# Changing a nanobody against ThiS, step by step

The target was the thiamine biosynthesis protein ThiS from Porphyromonas: MQILLNKRSVEVPEGMSLQALAVSQDLDTKYVAIAVNMHVIKRDSWEQTLLKEGDSITIIGISKGG

The binder began as this 126-residue nanobody: EVQLLESGGGLVQAGDSLRLSCAASGRTSGLSAMGWFRQAPGKEREFVAAIRRSSGRTYYADSVKGRFTISRDNAKNTVYLQMNSLKPEDTAIYYCAAIDFVIREDTGIPVLSQYWGQGTQVTVSS

Backbone model:
Amino acid sequence: MQILLNKRSVEVPEGMSLQALAVSQDLDTKYVAIAVNMHVIKRDSWEQTLLKEGDSITIIGISKGG
Amino acid sequence: EVQLLESGGGLVQAGDSLRLSCAASGRTSGLSAMGWFRQAPGKEREFVAAIRRSSGRTYYADSVKGRFTISRDNAKNTVYLQMNSLKPEDTAIYYCAAIDFVIREDTGIPVLSQYWGQGTQVTVSS
């Protein structure tokens, strides 16, 4: 199935979780947030959040506090 | 094609340790990450841990943080899951998983694929 990842098409397996997508993109989960269709998904929900055909995924960098 | 072979499962007592291994074979050059999922009887498969092949970055489910450690041997295309302080709740079939990332030459579109092993049983008695 196809999704948009930061506005670029990516083909993914049906039923892939947001957690698996984060691993695939080498994300440091302390410093990023992920939105699905403009809604930020809490990190503890990434495992249960399954991607669907045509989902728009945005990876948002967040600053580490000093 | 990528094939994953798990080993190291067994029956242990609560508080014991086990080390699982997963060896990848076949077209392994595109693998970006490997990891573990588990499925307890009557429950959905859940994420346990993953490690990136190049960066070595690790990911853990909250339920296993501090008890389980994932590691890798890139020369052998193998990942290990060290499971310490095992609890009866850790009883499950543990599946190795791998993620492949390839750019399709004809379209330029990235393609992600997931591969699964056959599973290895871990049973923790109280």
């Amino acid at each position: 199935m196809q999704i948009l990842l930061n506005k670029r098409s990516v083909e993914v397996p049906e039923g892939m979780s947001l957690q698996a997508l984060a691993v695939s993109q080498d994300l440091d989960t302390k410093y990023v947030a992920i939105a699905v269709n403009m809604h930020v998904i809490k990190r503890d929900s990434w495992e249960q959040t399954l991607l669907k055909e045509g989902d728009s995924i945005t990876i948002i960098g967040i600053s580490k506090g000093g | 094609e990528v094939q994953l072979l798990e080993s190291g499962g067994g029956l242990v007592q609560a508080g014991d340790s086990l080390r699982l291994s997963c060896a990848a074979s076949g077209r392994t050059s595109g693998l970006s990450a490997m990891g573990w999922f588990r499925q307890a009887p009557g429950k959905e498969r859940e994420f346990v841990a993953a490690i990136r092949r190049s960066s070595g970055r690790t990911y853990y489910a909250d339920s296993v943080k501090g008890r389980f450690t994932i590691s890798r041997d890139n020369a052998k295309n193998t990942v290990y899951l060290q499971m310490n302080s095992l609890k009866p709740e850790d009883t499950a079939i543990y599946y190795c998983a791998a993620i492949d990332f390839v750019i399709r030459e004809d379209t330029g579109i990235p393609v992600l694929s997931q591969y699964w092993g056959q599973g290895t049983q871990v049973t923790v008695s109280s």

The site on the target ran from a strand (S9 to V12), past P13 and M16, along a helix (Q19 to Q25) and into a loop (D26 to T29), with E47 nearby. The binder's CDR3 lay along the strand, and its CDR2 met the helix and loop. Numbering is sequential along each chain, not an antibody scheme.

All structures and binding outcomes here were computed rather than measured. Each step was compared with the parent sequence, the best design up to that point. Changes were always in the binder, and were carried forward only where stated.

## Step 1: P110I and Q114M

In CDR3, P110 packed against target V10 and shared a backbone hydrogen bond with E11, while Q114 touched target P13 and M16. Predicted affinity stayed about level. I110 preserved both contacts and M114 kept only M16, so the added hydrophobicity apparently bought nothing overall.

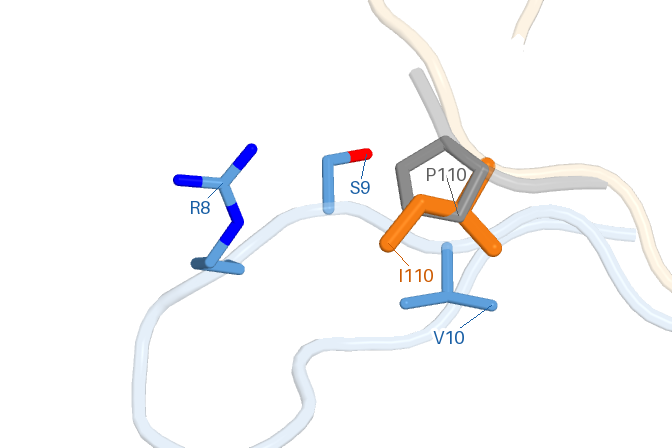
P110I near target R8, S9 and V10, with the old side chain gray, the new one orange and the target blue. Each close-up shows one of several predicted models, with close polar atoms joined by dashes; the text goes by what most predictions agree on, which may be fewer bonds.

## Step 2: L112E

CDR3's L112 rested among target V10, V12, M16 and S24, its backbone hydrogen-bonded to E11. Glutamate decreased predicted affinity. No reliable pose emerged, plausibly because this largely nonpolar patch could not accommodate a charge.

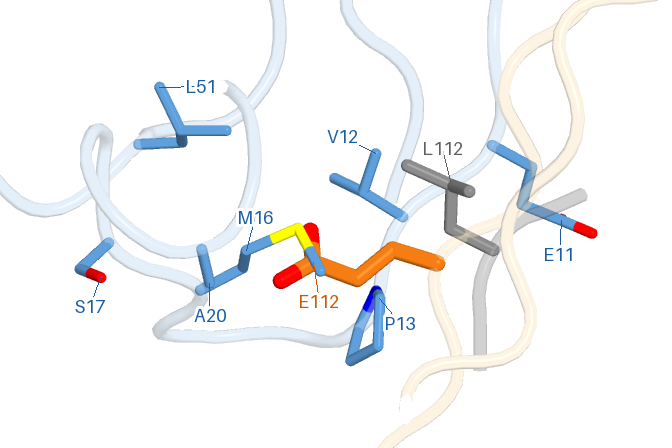
L112E overlaid on the parent's pose, near target V12, P13 and M16.

## Step 3: Y59R and L112P

Y59, in CDR2, lay against target V23, L27 and T29 and hydrogen-bonded to the L27 backbone, while L112 occupied the patch by the strand. Predicted affinity fell, and the binder could not be placed confidently. Either change could have been responsible: arginine lacks the aromatic ring, and proline the backbone NH.

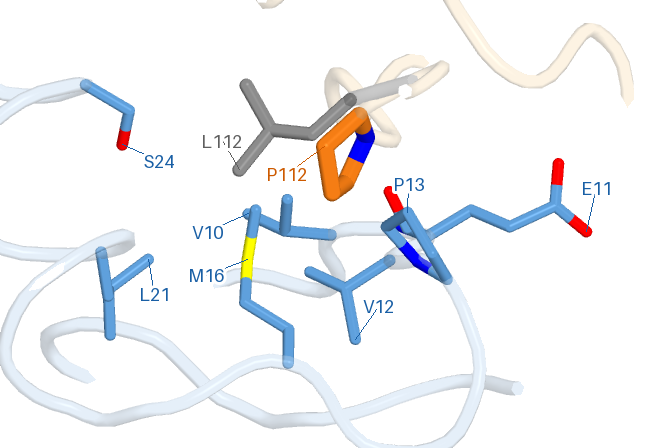
L112P overlaid on the parent's pose, near target V10, E11 and V12.

## Step 4: V102T and L112I

Within CDR3, V102 had no consistent target contact, whereas L112 touched target V10, V12, M16 and S24. The pair increased predicted affinity and became the parent sequence. I112 kept leucine's contacts and added target P13, while T102 stayed off the interface. Neither change could be credited separately.

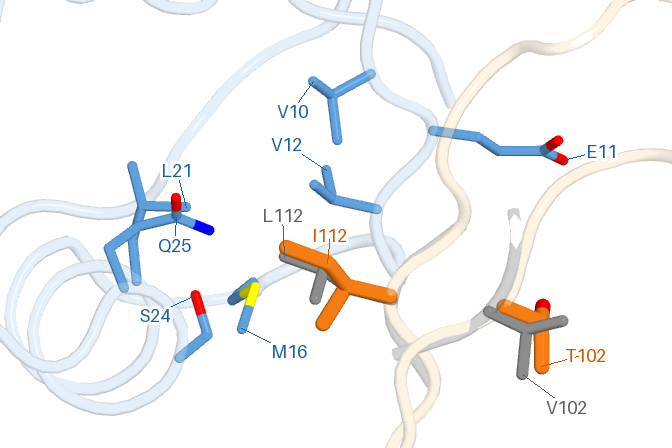
L112I and V102T, with target V10, V12, M16 and S24.

## Step 5: S32L

S32, in CDR1, made no lasting contact with the target. Predicted affinity rose with leucine, which was carried forward. L32 reached target S24, probably extending the packing along the helix, although I112 lost its contact with target P13.

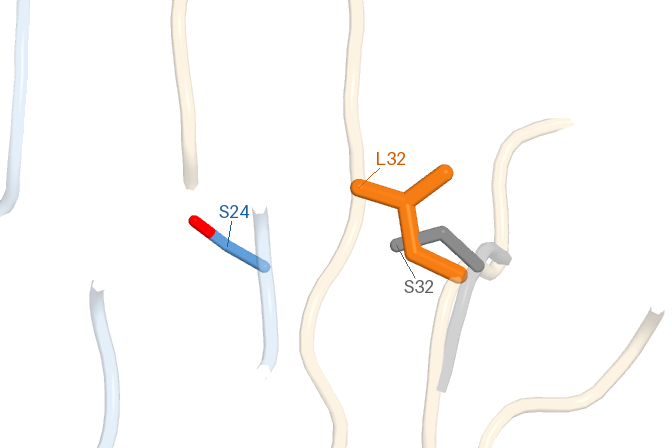
S32L beside target S24.

## Step 6: R52W and S113L

CDR2's R52 formed a salt bridge with target D26, packed against V23 and D26, and hydrogen-bonded to the backbone of V23 and S24. S113, in CDR3, only grazed target P13. A large decrease in predicted affinity followed, with no dependable pose. Losing arginine's polar network was a likely cause, though S113L may have contributed.

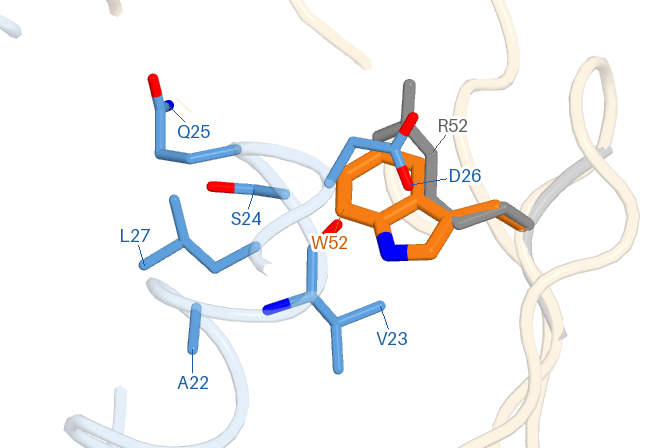
R52W overlaid on the parent's pose, near target V23, S24 and D26.

## Step 7: A33Y and R52Q

A33, in CDR1, brushed target V23, while R52 engaged the helix end and D26. Predicted affinity dropped sharply, and the pose was uncertain. Glutamine cannot form a salt bridge, and tyrosine may have crowded the helix, but the two effects were not separable.

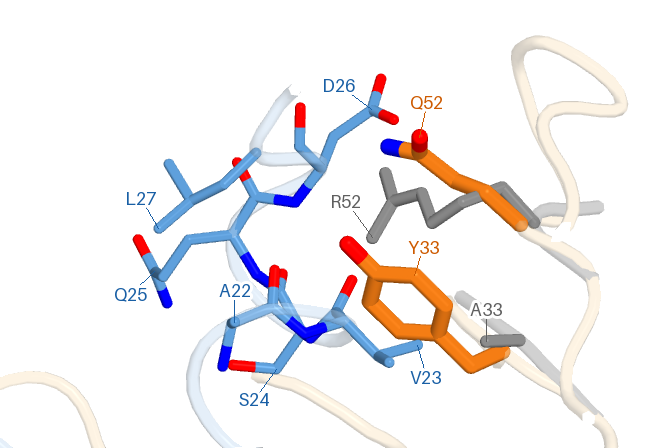
R52Q and A33Y overlaid on the parent's pose, near target V23, S24 and D26.

## Step 8: Y59F

In this parent sequence, Y59 touched target V23 and T29 and hydrogen-bonded to the L27 backbone. Removing its hydroxyl decreased predicted affinity. F59 retained only V23, suggesting that the hydrogen bond helped hold the ring against the loop.

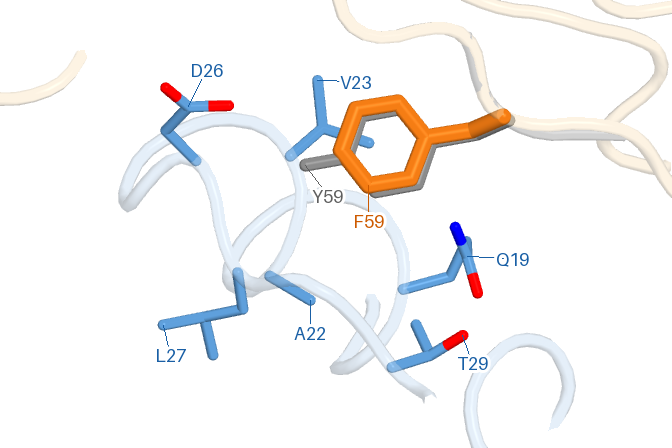
Y59F near target V23, L27 and T29.

## Step 9: R52I

This step changed only R52, the partner of target V23, S24 and D26. The decrease in predicted affinity was large, and no convincing pose was found. Isoleucine offers neither charge nor side-chain hydrogen bonds, so packing alone seemed insufficient here.

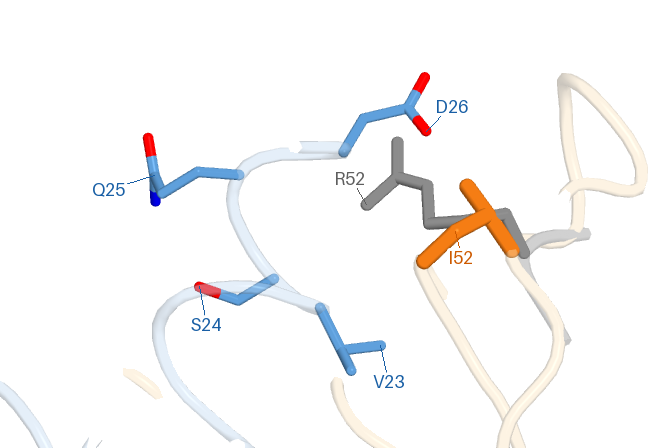
R52I overlaid on the parent's pose, near target V23, S24 and D26.

## Step 10: R57Y

R57, also in CDR2, made salt bridges with target D26 and D28 and leaned on L27 and D28. With tyrosine, predicted affinity fell steeply and the pose was unresolved. A neutral ring was presumably a poor partner for two carboxylates.

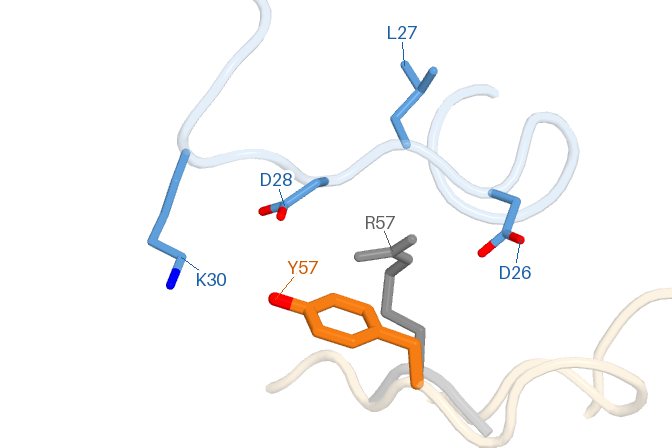
R57Y overlaid on the parent's pose, near target D26, L27 and D28.

## Step 11: F101R and I109T

In CDR3, F101 had no regular target contact, and I109 packed against target V10. Predicted affinity increased, and both changes entered the parent sequence. T109 still touched V10, R101 found no steady partner, and binder E46 no longer sat close to the like-charged target E47. Added positive charge may have suited this acidic site, but the contacts did not establish a cause.

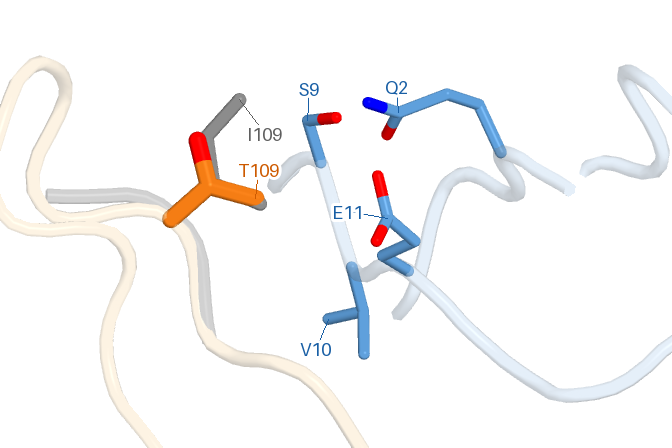
I109T near target S9, V10 and E11.

## Step 12: R57V

R57 bridged target D26 and D28, hydrogen-bonded to the D26 backbone and packed on the loop. Valine brought a large decrease in predicted affinity. V57 held no stable contact, which, together with the tyrosine result, pointed to a need for both reach and positive charge.

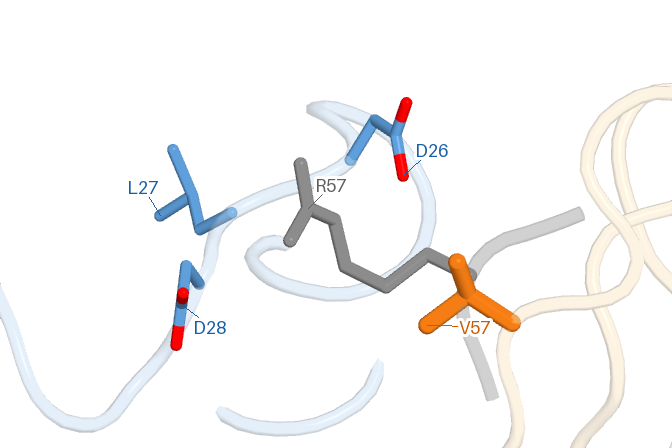
R57V near target D26, L27 and D28.

## Step 13: I112Q

I112 sat against target V10, V12, M16 and S24, with a backbone hydrogen bond to E11. Predicted affinity decreased greatly. Q112 kept that bond and gained one to target S24, but lost the packing. The new hydrogen bond apparently could not repay the lost nonpolar contact.

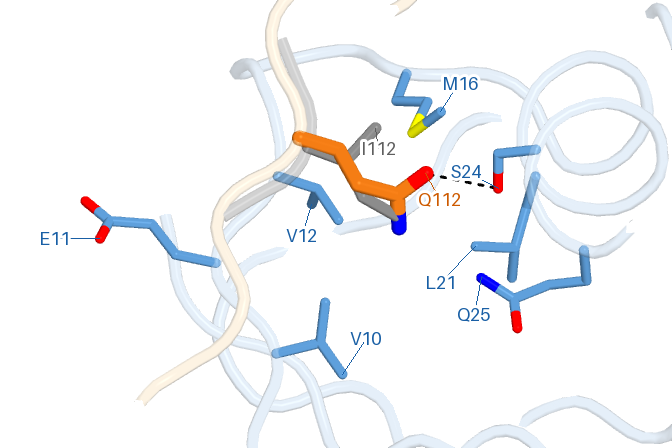
I112Q among target V10, V12, M16 and S24.

## Step 14: Y59K

Y59 covered target V23, L27 and T29 and hydrogen-bonded to the L27 backbone. Lysine lowered predicted affinity substantially. K59 merely skimmed target Q19, and binder A50 and R52 both lost contact with target V23, so the ring probably supported its neighbours too.

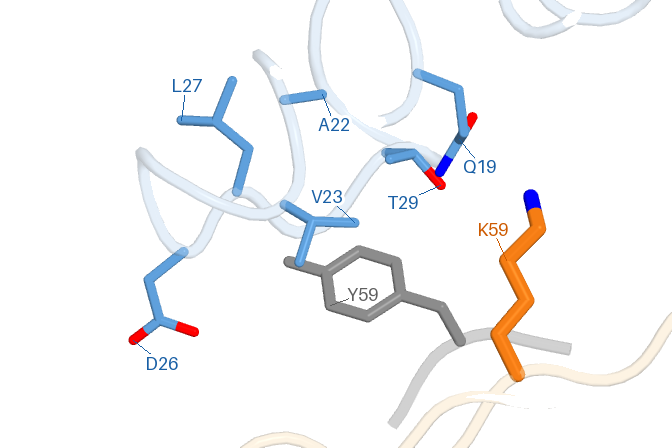
Y59K near target Q19, V23, L27 and T29.

## Step 15: R52N and V111A

R52 held target V23, S24 and D26, while CDR3's V111 packed against target E11. Together the changes decreased predicted affinity. N52 still hydrogen-bonded to the V23 backbone and touched D26, but without a salt bridge, and A111 hardly reached E11. The surviving hydrogen bond may explain why the decrease was milder than in the other steps at position 52.

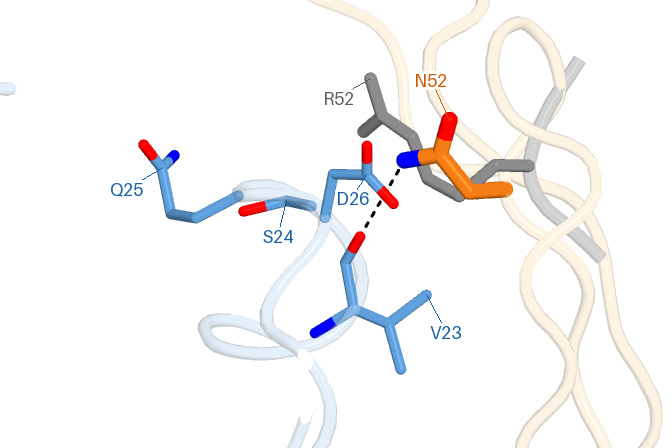
R52N near target V23, S24 and D26.

## Step 16: Y59F

This change was repeated in the newer parent sequence, where Y59 touched target V23, L27 and T29 and bonded to the L27 backbone. Predicted affinity again declined. F59 kept V23 and T29 but lost L27 entirely, reinforcing the likely value of the hydroxyl.

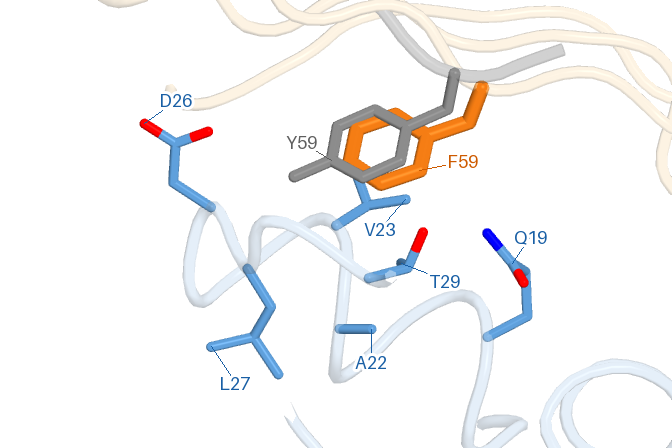
Y59F beside target V23, L27 and T29.

## Step 17: I112L

I112 contacted target V10, V12, M16 and S24, plus the E11 backbone. Restoring leucine increased predicted affinity, and the change was kept. L112 touched the same residues, binder T109 gained target S9, and binder E46 again approached target E47. Leucine's shape may have fitted better, which suggests that the gain in step 4 came from V102T or depended on the surrounding sequence.

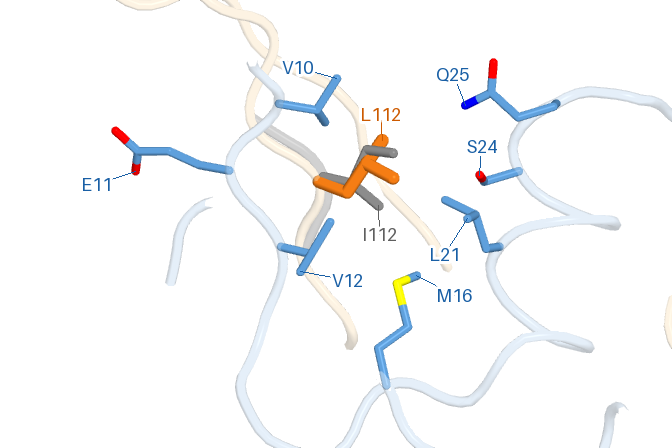
I112L among target V10, V12, M16 and S24.

## The final design

The best design overall came from step 17: EVQLLESGGGLVQAGDSLRLSCAASGRTSGLLAMGWFRQAPGKEREFVAAIRRSSGRTYYADSVKGRFTISRDNAKNTVYLQMNSLKPEDTAIYYCAAIDRTIREDTGTPVLSQYWGQGTQVTVSS

It differed from the start by S32L, F101R, V102T and I109T. Its predicted affinity was much higher, and its modelled interface was moderately confident.

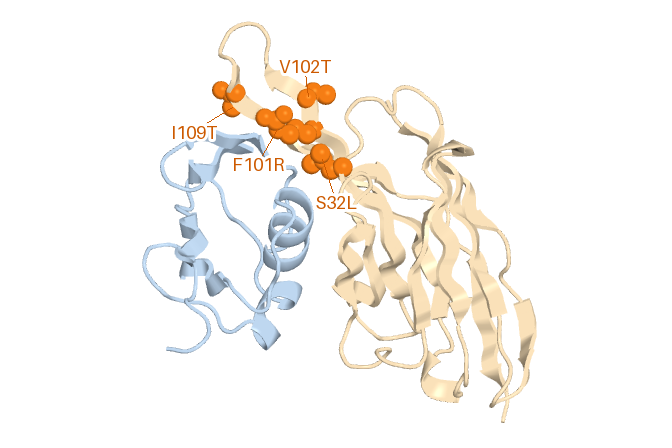
The whole final complex, with the target pale blue, the binder pale orange and side chains that differ from the start as orange spheres.

## What this target wants from a binder

The predictions favored arginine at binder positions 52 and 57, where a long, positive side chain could reach the target's acidic loop at D26 and D28. At 59 they favored tyrosine, its ring against target V23 and its hydroxyl available to the L27 backbone. At 112 they favored an aliphatic residue, leucine over isoleucine, packed on target V10, V12 and M16 with its backbone paired to E11.

Around that core, leucine at 32 added a favorable predicted contact with target S24. R101, T102 and T109 all arrived in paired changes, so their individual value remained uncertain.

The predictions argued against neutral replacements for the arginines at 52 and 57, against removing either the ring or the hydroxyl at 59, and against polar or charged side chains at 112.